A phenylalanine on one of the target's helices sits in the middle of this binding site, with hydrophobic neighbours on one side and acidic ones on the other. The target is methylated-DNA--[protein]-cysteine S-methyltransferase from Planctomycetales, and the binder is an antibody Fv. All structures and binding changes here are computed predictions, not measurements.

Target sequence: MRQLELQQAVDDYFVTGILDWDLDRLDWQGISPFHRQVLLSCAKIPPGDTQTYGKLAATVGSPLAARAVGGAMANNRWPLVIPCHRVVGSNGKLTGYSGEGGVQTKRKLLDMERKLCKST

Starting design: VH: QVQLVQSGAEVKKPGSSVKVSCKASGGDAFTYVLSWVRQAPGQGLEWMGGIYTVLGYPNYAQKFQGRVTITADESTSTAYMELSSLRSEDTAVYYCARIVALKSKTRKRRSLGLGIWGQGTTVTVSS VL: QSALTQPASVSASPGQSITISCTGTSSDIRYDYYLSWYQQHPGKAPKLLIFDASERPSGVSHRFSGSKSGNTASLTISGLQAEDEADYYCSSSYRALYQVFGTGTKVTVL

H: marks the binder's heavy chain and L: its light chain, while target residues have no prefix. Numbering is sequential along each chain. Each trial edits the current lead, the best design so far, and is compared with it.

## Trial 1: Two heavy-chain loops

H:Y52 hydrogen-bonds to Q7 and D11 and rests on F14, while H:I99 grazes V15 and H:L112 packs against it. Can a variant with H:Y52E, H:I99P and H:L112F out-bind the starting design?

Yes, it is predicted to, and it becomes the current lead. H:E52 keeps F14 but loses the hydrogen bonds, H:P99 settles against V15, and H:F112 covers D12 and V15. Closer packing around V15 may explain the gain, though no edit can be credited alone.

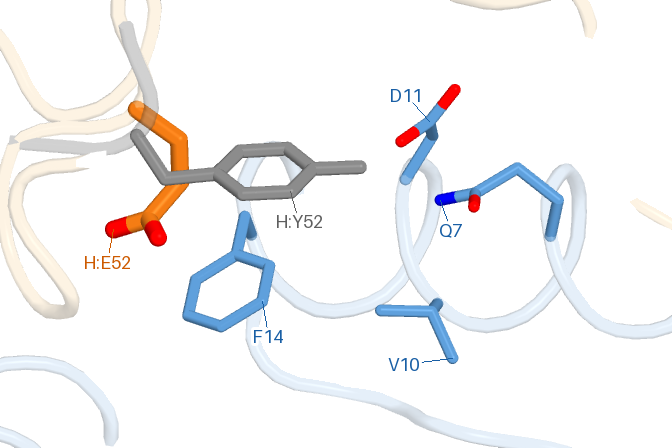
H:Y52E near Q7, D11 and F14, with the old side chain gray, the new one orange and target residues blue. In every panel, a dashed line is a polar contact in that particular model; the description keeps to bonds found in a majority of the models.

## Trial 2: Beside T16 and Q8

H:R110 lies against T16, and L:Y34 against Q8. Would you expect H:R110L with L:Y34S to destabilise the complex?

Yes, the complex is predicted to be less stable, so both edits are dropped. H:L110 only brushes T16, and L:S34 has no lasting contact. Lost packing at either position could be responsible.

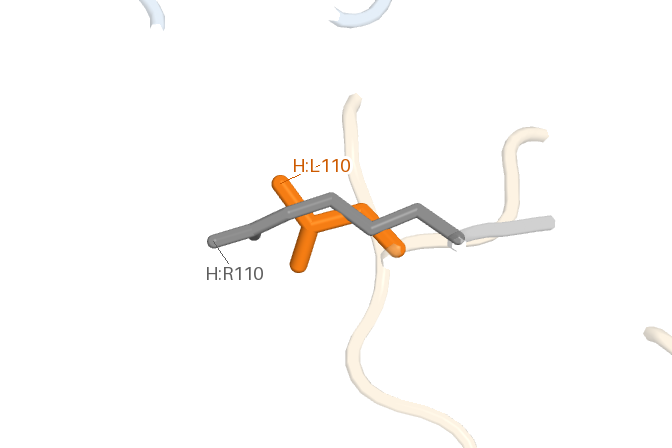
H:R110L, with the old binder laid onto the new pose and no target residue close enough to draw.

## Trial 3: Polar groups near V15

H:P99 touches V15, and H:F112 touches D12 and V15. Is the binder worse after H:P99K and H:F112Y?

No, predicted binding is about the same, and the current lead stays. H:K99 hardly reaches V15, while H:Y112 keeps the ring's contacts and adds T16 and a hydrogen bond to D12. The gains and losses may cancel.

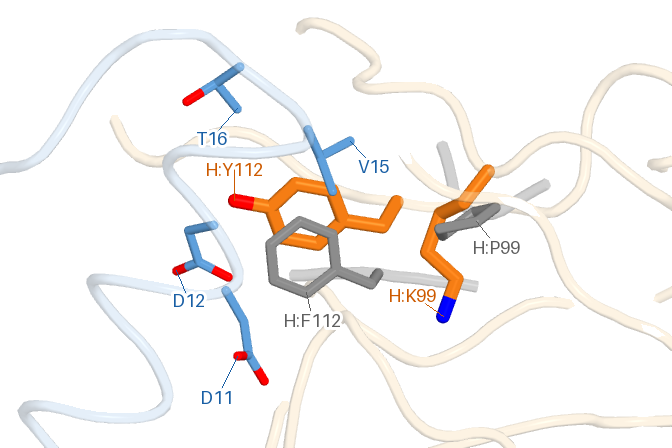
H:F112Y and H:P99K beside D11, D12, V15 and T16.

## Trial 4: One methyl group

L:A96 sits against D11. Does L:A96G give the target a stronger partner than the current lead?

No, the prediction is a far weaker one, and alanine stays. The variant cannot be placed reliably on the target, so contacts cannot explain the result. Glycine may cost packing or make the loop too flexible.

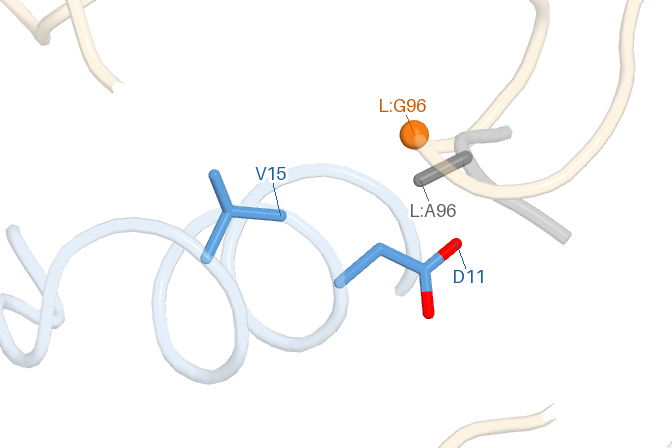
L:A96G beside D11 and V15.

## Trial 5: Three smaller side chains

H:Y32 lies on M112 and L116, and H:R109 skims A9, D12 and D20. L:Y94 touches L4 and hydrogen-bonds to Q8 through its backbone. Can a variant with H:Y32Q, H:R109A and L:Y94N out-bind the current lead?

No, it is predicted to fall far short and is discarded. H:Q32 keeps only M112, H:A109 makes no stable contact, and L:N94 keeps only the backbone bond. Losing aromatic packing against the target's leucines is a plausible cause, but the edits are not separated.

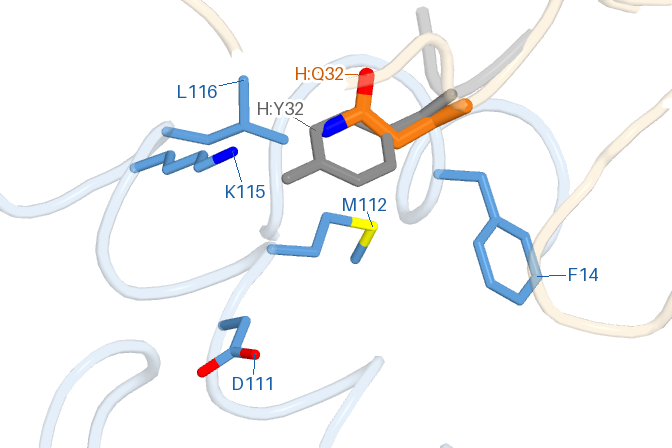
H:Y32Q near F14, M112, K115 and L116.

## Trial 6: Arginine to serine

L:R95 packs against Q7 and D11 and forms a salt bridge with D11. Would you expect L:R95S to destabilise the complex?

No, the complex is predicted to be stabilised, and the edit joins the current lead. L:S95 fits against Q8 and D11 and hydrogen-bonds to D11. L:Y34 and L:A96 now reach D12, the latter with a backbone hydrogen bond. A small hydroxyl side chain probably lets the loop sit better on the helix while still giving D11 a polar partner.

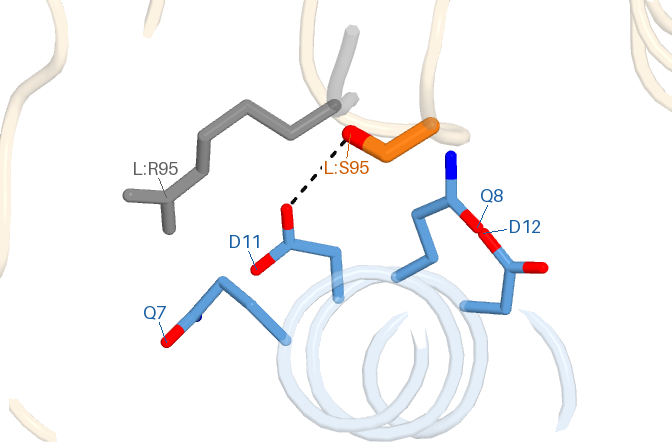
L:R95S beside Q7, Q8, D11 and D12.

## Trial 7: Aromatic to polar

H:Y32 contacts M112 and L116, while H:F112 spans D12, V15 and T16. Is the binder worse after H:Y32K and H:F112N?

Yes, it is predicted to bind far worse, and neither edit is kept. H:K32 touches F14 and M112 and gains a backbone hydrogen bond with F14, but loses L116. H:N112 only hydrogen-bonds to D12. The new bonds apparently cannot replace the lost hydrophobic packing, though each edit's share is unknown.

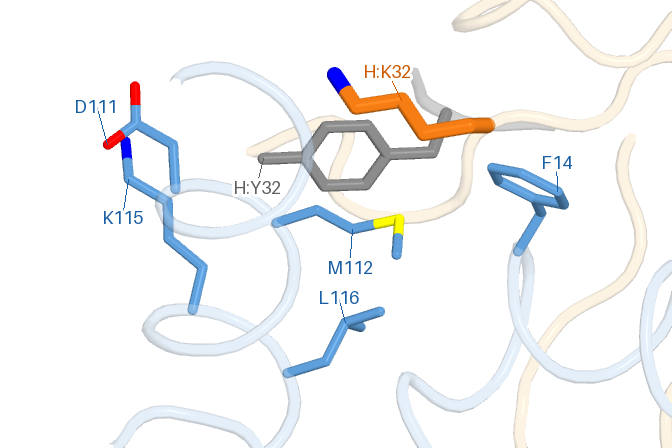
H:Y32K near F14, M112, K115 and L116.

## Trial 8: Redistributing bulk

H:F112 covers D12, V15 and T16, L:Y34 hydrogen-bonds to D12, and the backbone of L:Y94 bonds to Q8. Do H:F112A, L:Y34W and L:Y94W give the target a stronger partner?

No, the modelled partner is equivalent, so the current lead stands. H:A112 and L:W34 have no steady hold on the target, while L:W94 keeps its backbone bond and spreads over L4, Q7 and Q8. That added surface may offset the losses.

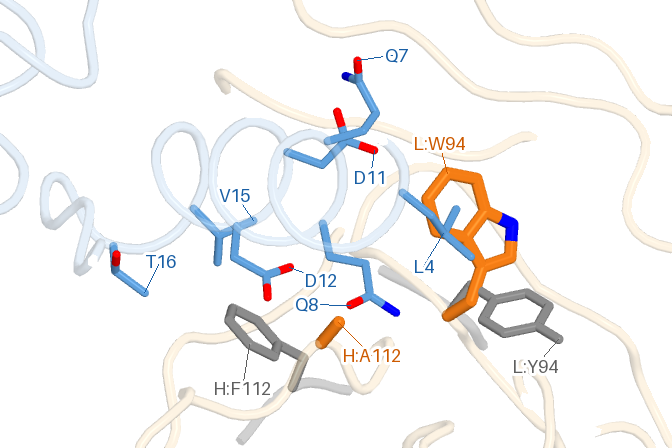
L:Y94W and H:F112A with L4, Q7, Q8, D12, V15 and T16.

## Trial 9: Changing charges

H:R109 forms a salt bridge with D12, and L:S95 touches Q8 and hydrogen-bonds to D11. Can a variant with H:R109M and L:S95D out-bind the current lead?

No, its predicted binding is much weaker, and it is set aside. H:M109 merely grazes D20. L:D95 still touches Q8 and D11 but puts a negative charge close to D11 and D12. Repulsion is a likely cause, perhaps compounded by the lost salt bridge.

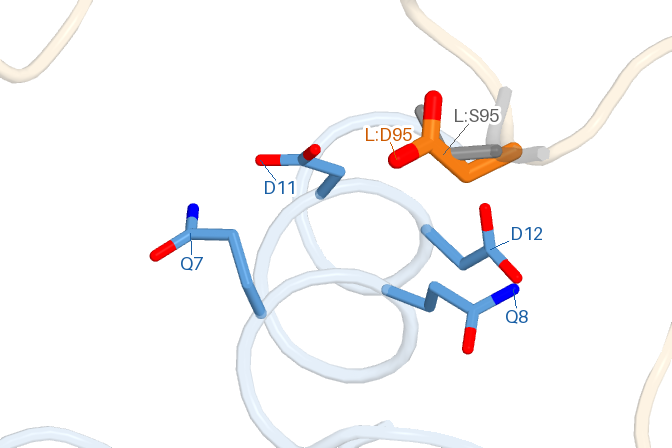
L:S95D beside Q7, Q8, D11 and D12.

## Trial 10: Neighbours in CDR-L3

L:Y94 makes a backbone hydrogen bond to Q8, and L:S95 engages Q8 and D11. Would you expect L:Y94P with L:S95I to destabilise the complex?

Yes, a large destabilisation is predicted, and the current lead is unchanged. L:P94 retains the backbone bond, but L:I95 touches only Q7, and L:Y34 loses D12. Isoleucine lacks serine's hydroxyl and may fit the helix less well, and proline could also strain the loop.

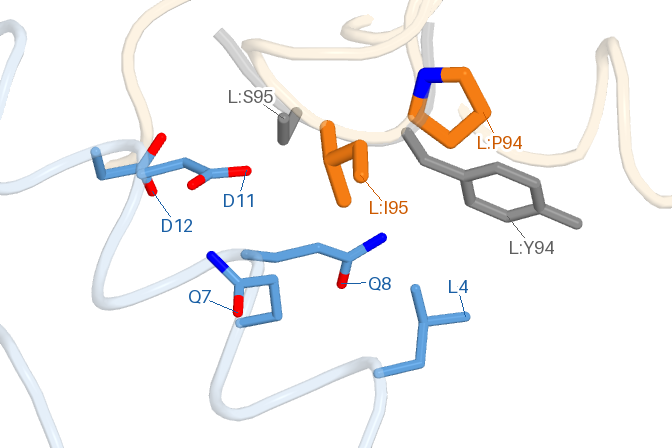
L:S95I and L:Y94P with L4, Q7, Q8, D11 and D12.

## Trial 11: Valine to isoleucine

H:V54 nestles among F14, K108, L109 and M112. Is the binder worse after H:V54I?

No, it is expected to bind about the same, and valine stays. Isoleucine touches the same residues, which suggests that this patch accepts an extra carbon without rewarding it.

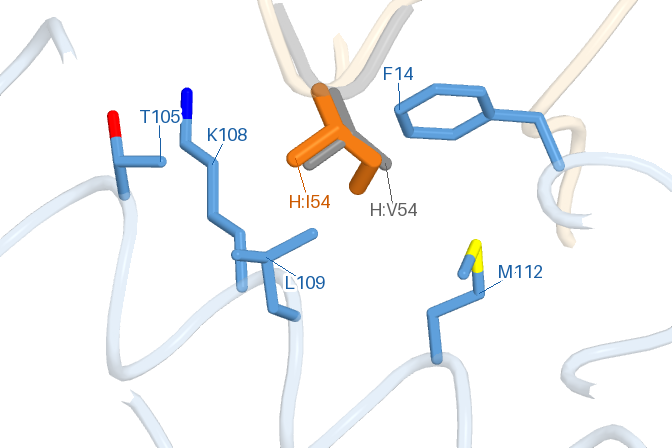
H:V54I among F14, T105, K108, L109 and M112.

## Trial 12: Proline in CDR-H1

H:Y32 reaches across M112 and L116. Does H:Y32P give the target a stronger partner?

No, a weaker one is predicted, so tyrosine remains. H:P32 touches F14 and M112 but misses L116, as glutamine and lysine do. This lone edit supports the idea that tyrosine's reach matters, although proline may alter the backbone too.

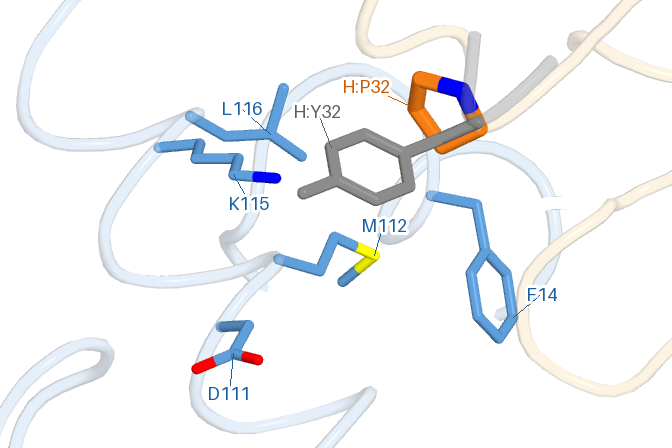
H:Y32P near F14, M112, K115 and L116.

## Trial 13: A tyrosine on each chain

H:Y57 hydrogen-bonds to E100 in a target loop, and L:Y31 leans on Q8. Can a variant with H:Y57T and L:Y31D out-bind the current lead?

No, the prediction is a tie, and the edits are not adopted. Neither new residue keeps a stable contact. H:R109 also loses its salt bridge with D12, while L:D32 gains a backbone bond to Q8. The lost interactions seem minor or easily offset.

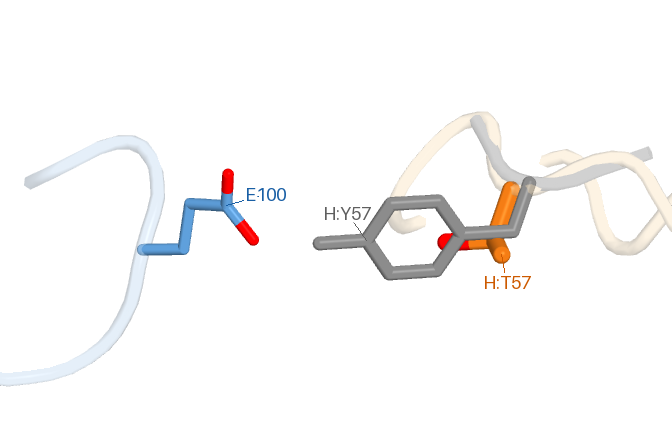
H:Y57T beside E100.

## Trial 14: Three aliphatic replacements

H:E52 touches F14, and H:Y57 bonds to E100. L:A96 packs against D12 and V15, with a backbone bond to D12. Would you expect H:E52L, H:Y57V and L:A96L to destabilise the complex?

Yes, the modelled complex is far less stable, and the edits are dropped. The binder shifts on the target: H:L52 keeps F14, H:V57 loses contact, and L:L96 moves to D11. H:V33 also loses F14 and V15. Leucine may be too large for the space L:A96 occupies, though the other edits could contribute.

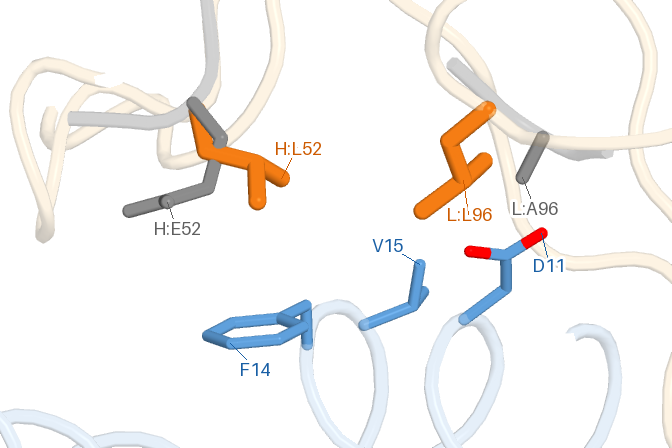
L:A96L and H:E52L near D11, F14 and V15, with the old binder laid onto the new pose.

## Trial 15: Reshaping CDR-H3

H:R110 rests on T16, and H:F112 on D12, V15 and T16. Is the binder worse after H:R110P and H:F112I?

No, it is predicted to bind better, and this variant becomes the current lead. H:P110 reaches I18 as well as T16, and H:I112 keeps phenylalanine's partners. Proline may add packing and steady the loop, or isoleucine may fit more comfortably. The trial cannot tell these apart.

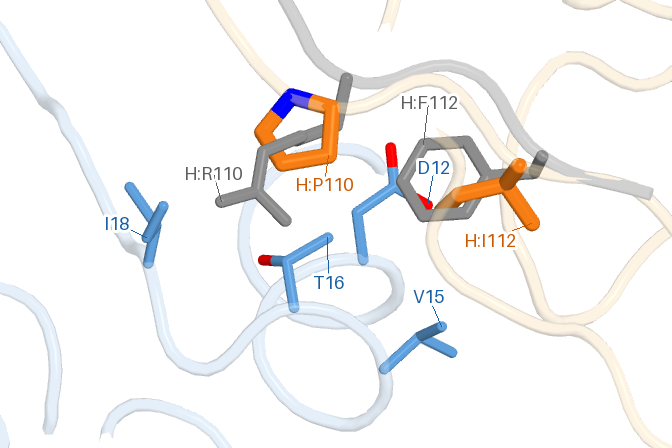
H:F112I and H:R110P beside D12, V15, T16 and I18.

## Trial 16: Phenylalanine to aspartate

H:F30 lies against K115 and L116. Does H:F30D give the target a stronger partner?

No, an equivalent one is predicted, and phenylalanine stays. H:D30 loses L116 but forms a salt bridge with K115, apparently an even trade of packing for charge pairing.

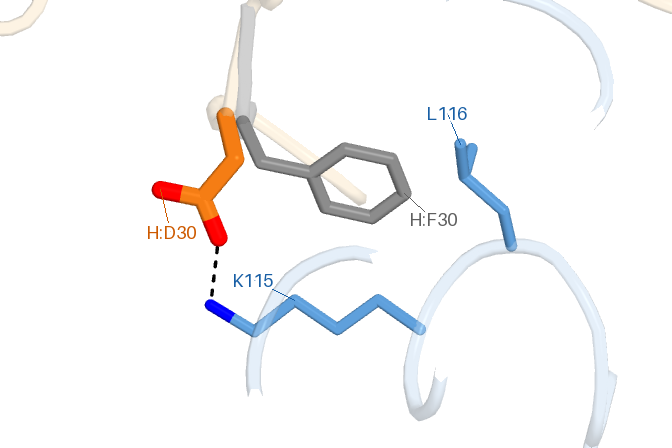
H:F30D beside K115 and L116.

## What this target wants

The best design comes from trial 15 and is predicted to bind far better than the start. It carries H:Y52E, H:I99P, H:R110P, H:L112I and L:R95S.

Final design: VH: QVQLVQSGAEVKKPGSSVKVSCKASGGDAFTYVLSWVRQAPGQGLEWMGGIETVLGYPNYAQKFQGRVTITADESTSTAYMELSSLRSEDTAVYYCARPVALKSKTRKRPSIGLGIWGQGTTVTVSS VL: QSALTQPASVSASPGQSITISCTGTSSDIRYDYYLSWYQQHPGKAPKLLIFDASERPSGVSHRFSGSKSGNTASLTISGLQAEDEADYYCSSSYSALYQVFGTGTKVTVL

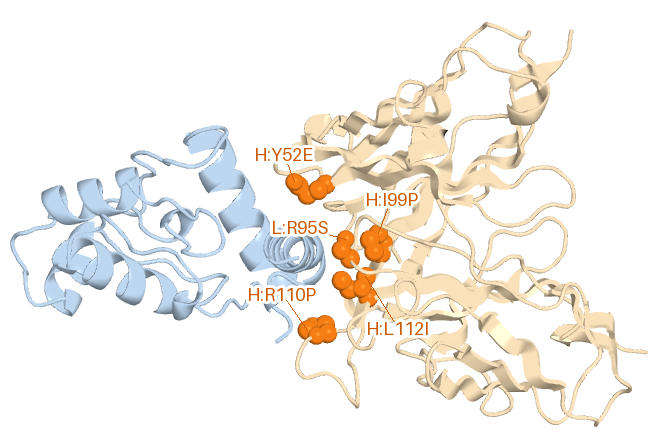
The whole final complex, with the target pale blue, the binder pale orange and side chains that differ from the start as orange spheres.

The predictions favor nonpolar packing along F14, V15, T16 and I18. H:V33, H:E52, H:V54 and H:L55 surround F14, with valine or isoleucine serving equally at H:54. H:P99, H:P110 and H:I112 cover the rest, though each arrives with other edits. Tyrosine is favored at H:32, where it spans M112 and L116.

Along Q8, D11 and D12, the predictions favor small residues that hydrogen-bond through side chain or backbone: serine at L:95 and alanine at L:96. Beside them, an aromatic residue at L:94 appears useful for reaching L4. H:30, H:57 and L:31 look more tolerant.

The predictions argue against glycine at L:96 and proline at H:32. Less certainly, because the evidence comes from combined edits, they also argue against flexible polar residues at H:32, bulk at L:96, and an acidic or branched hydrophobic residue at L:95.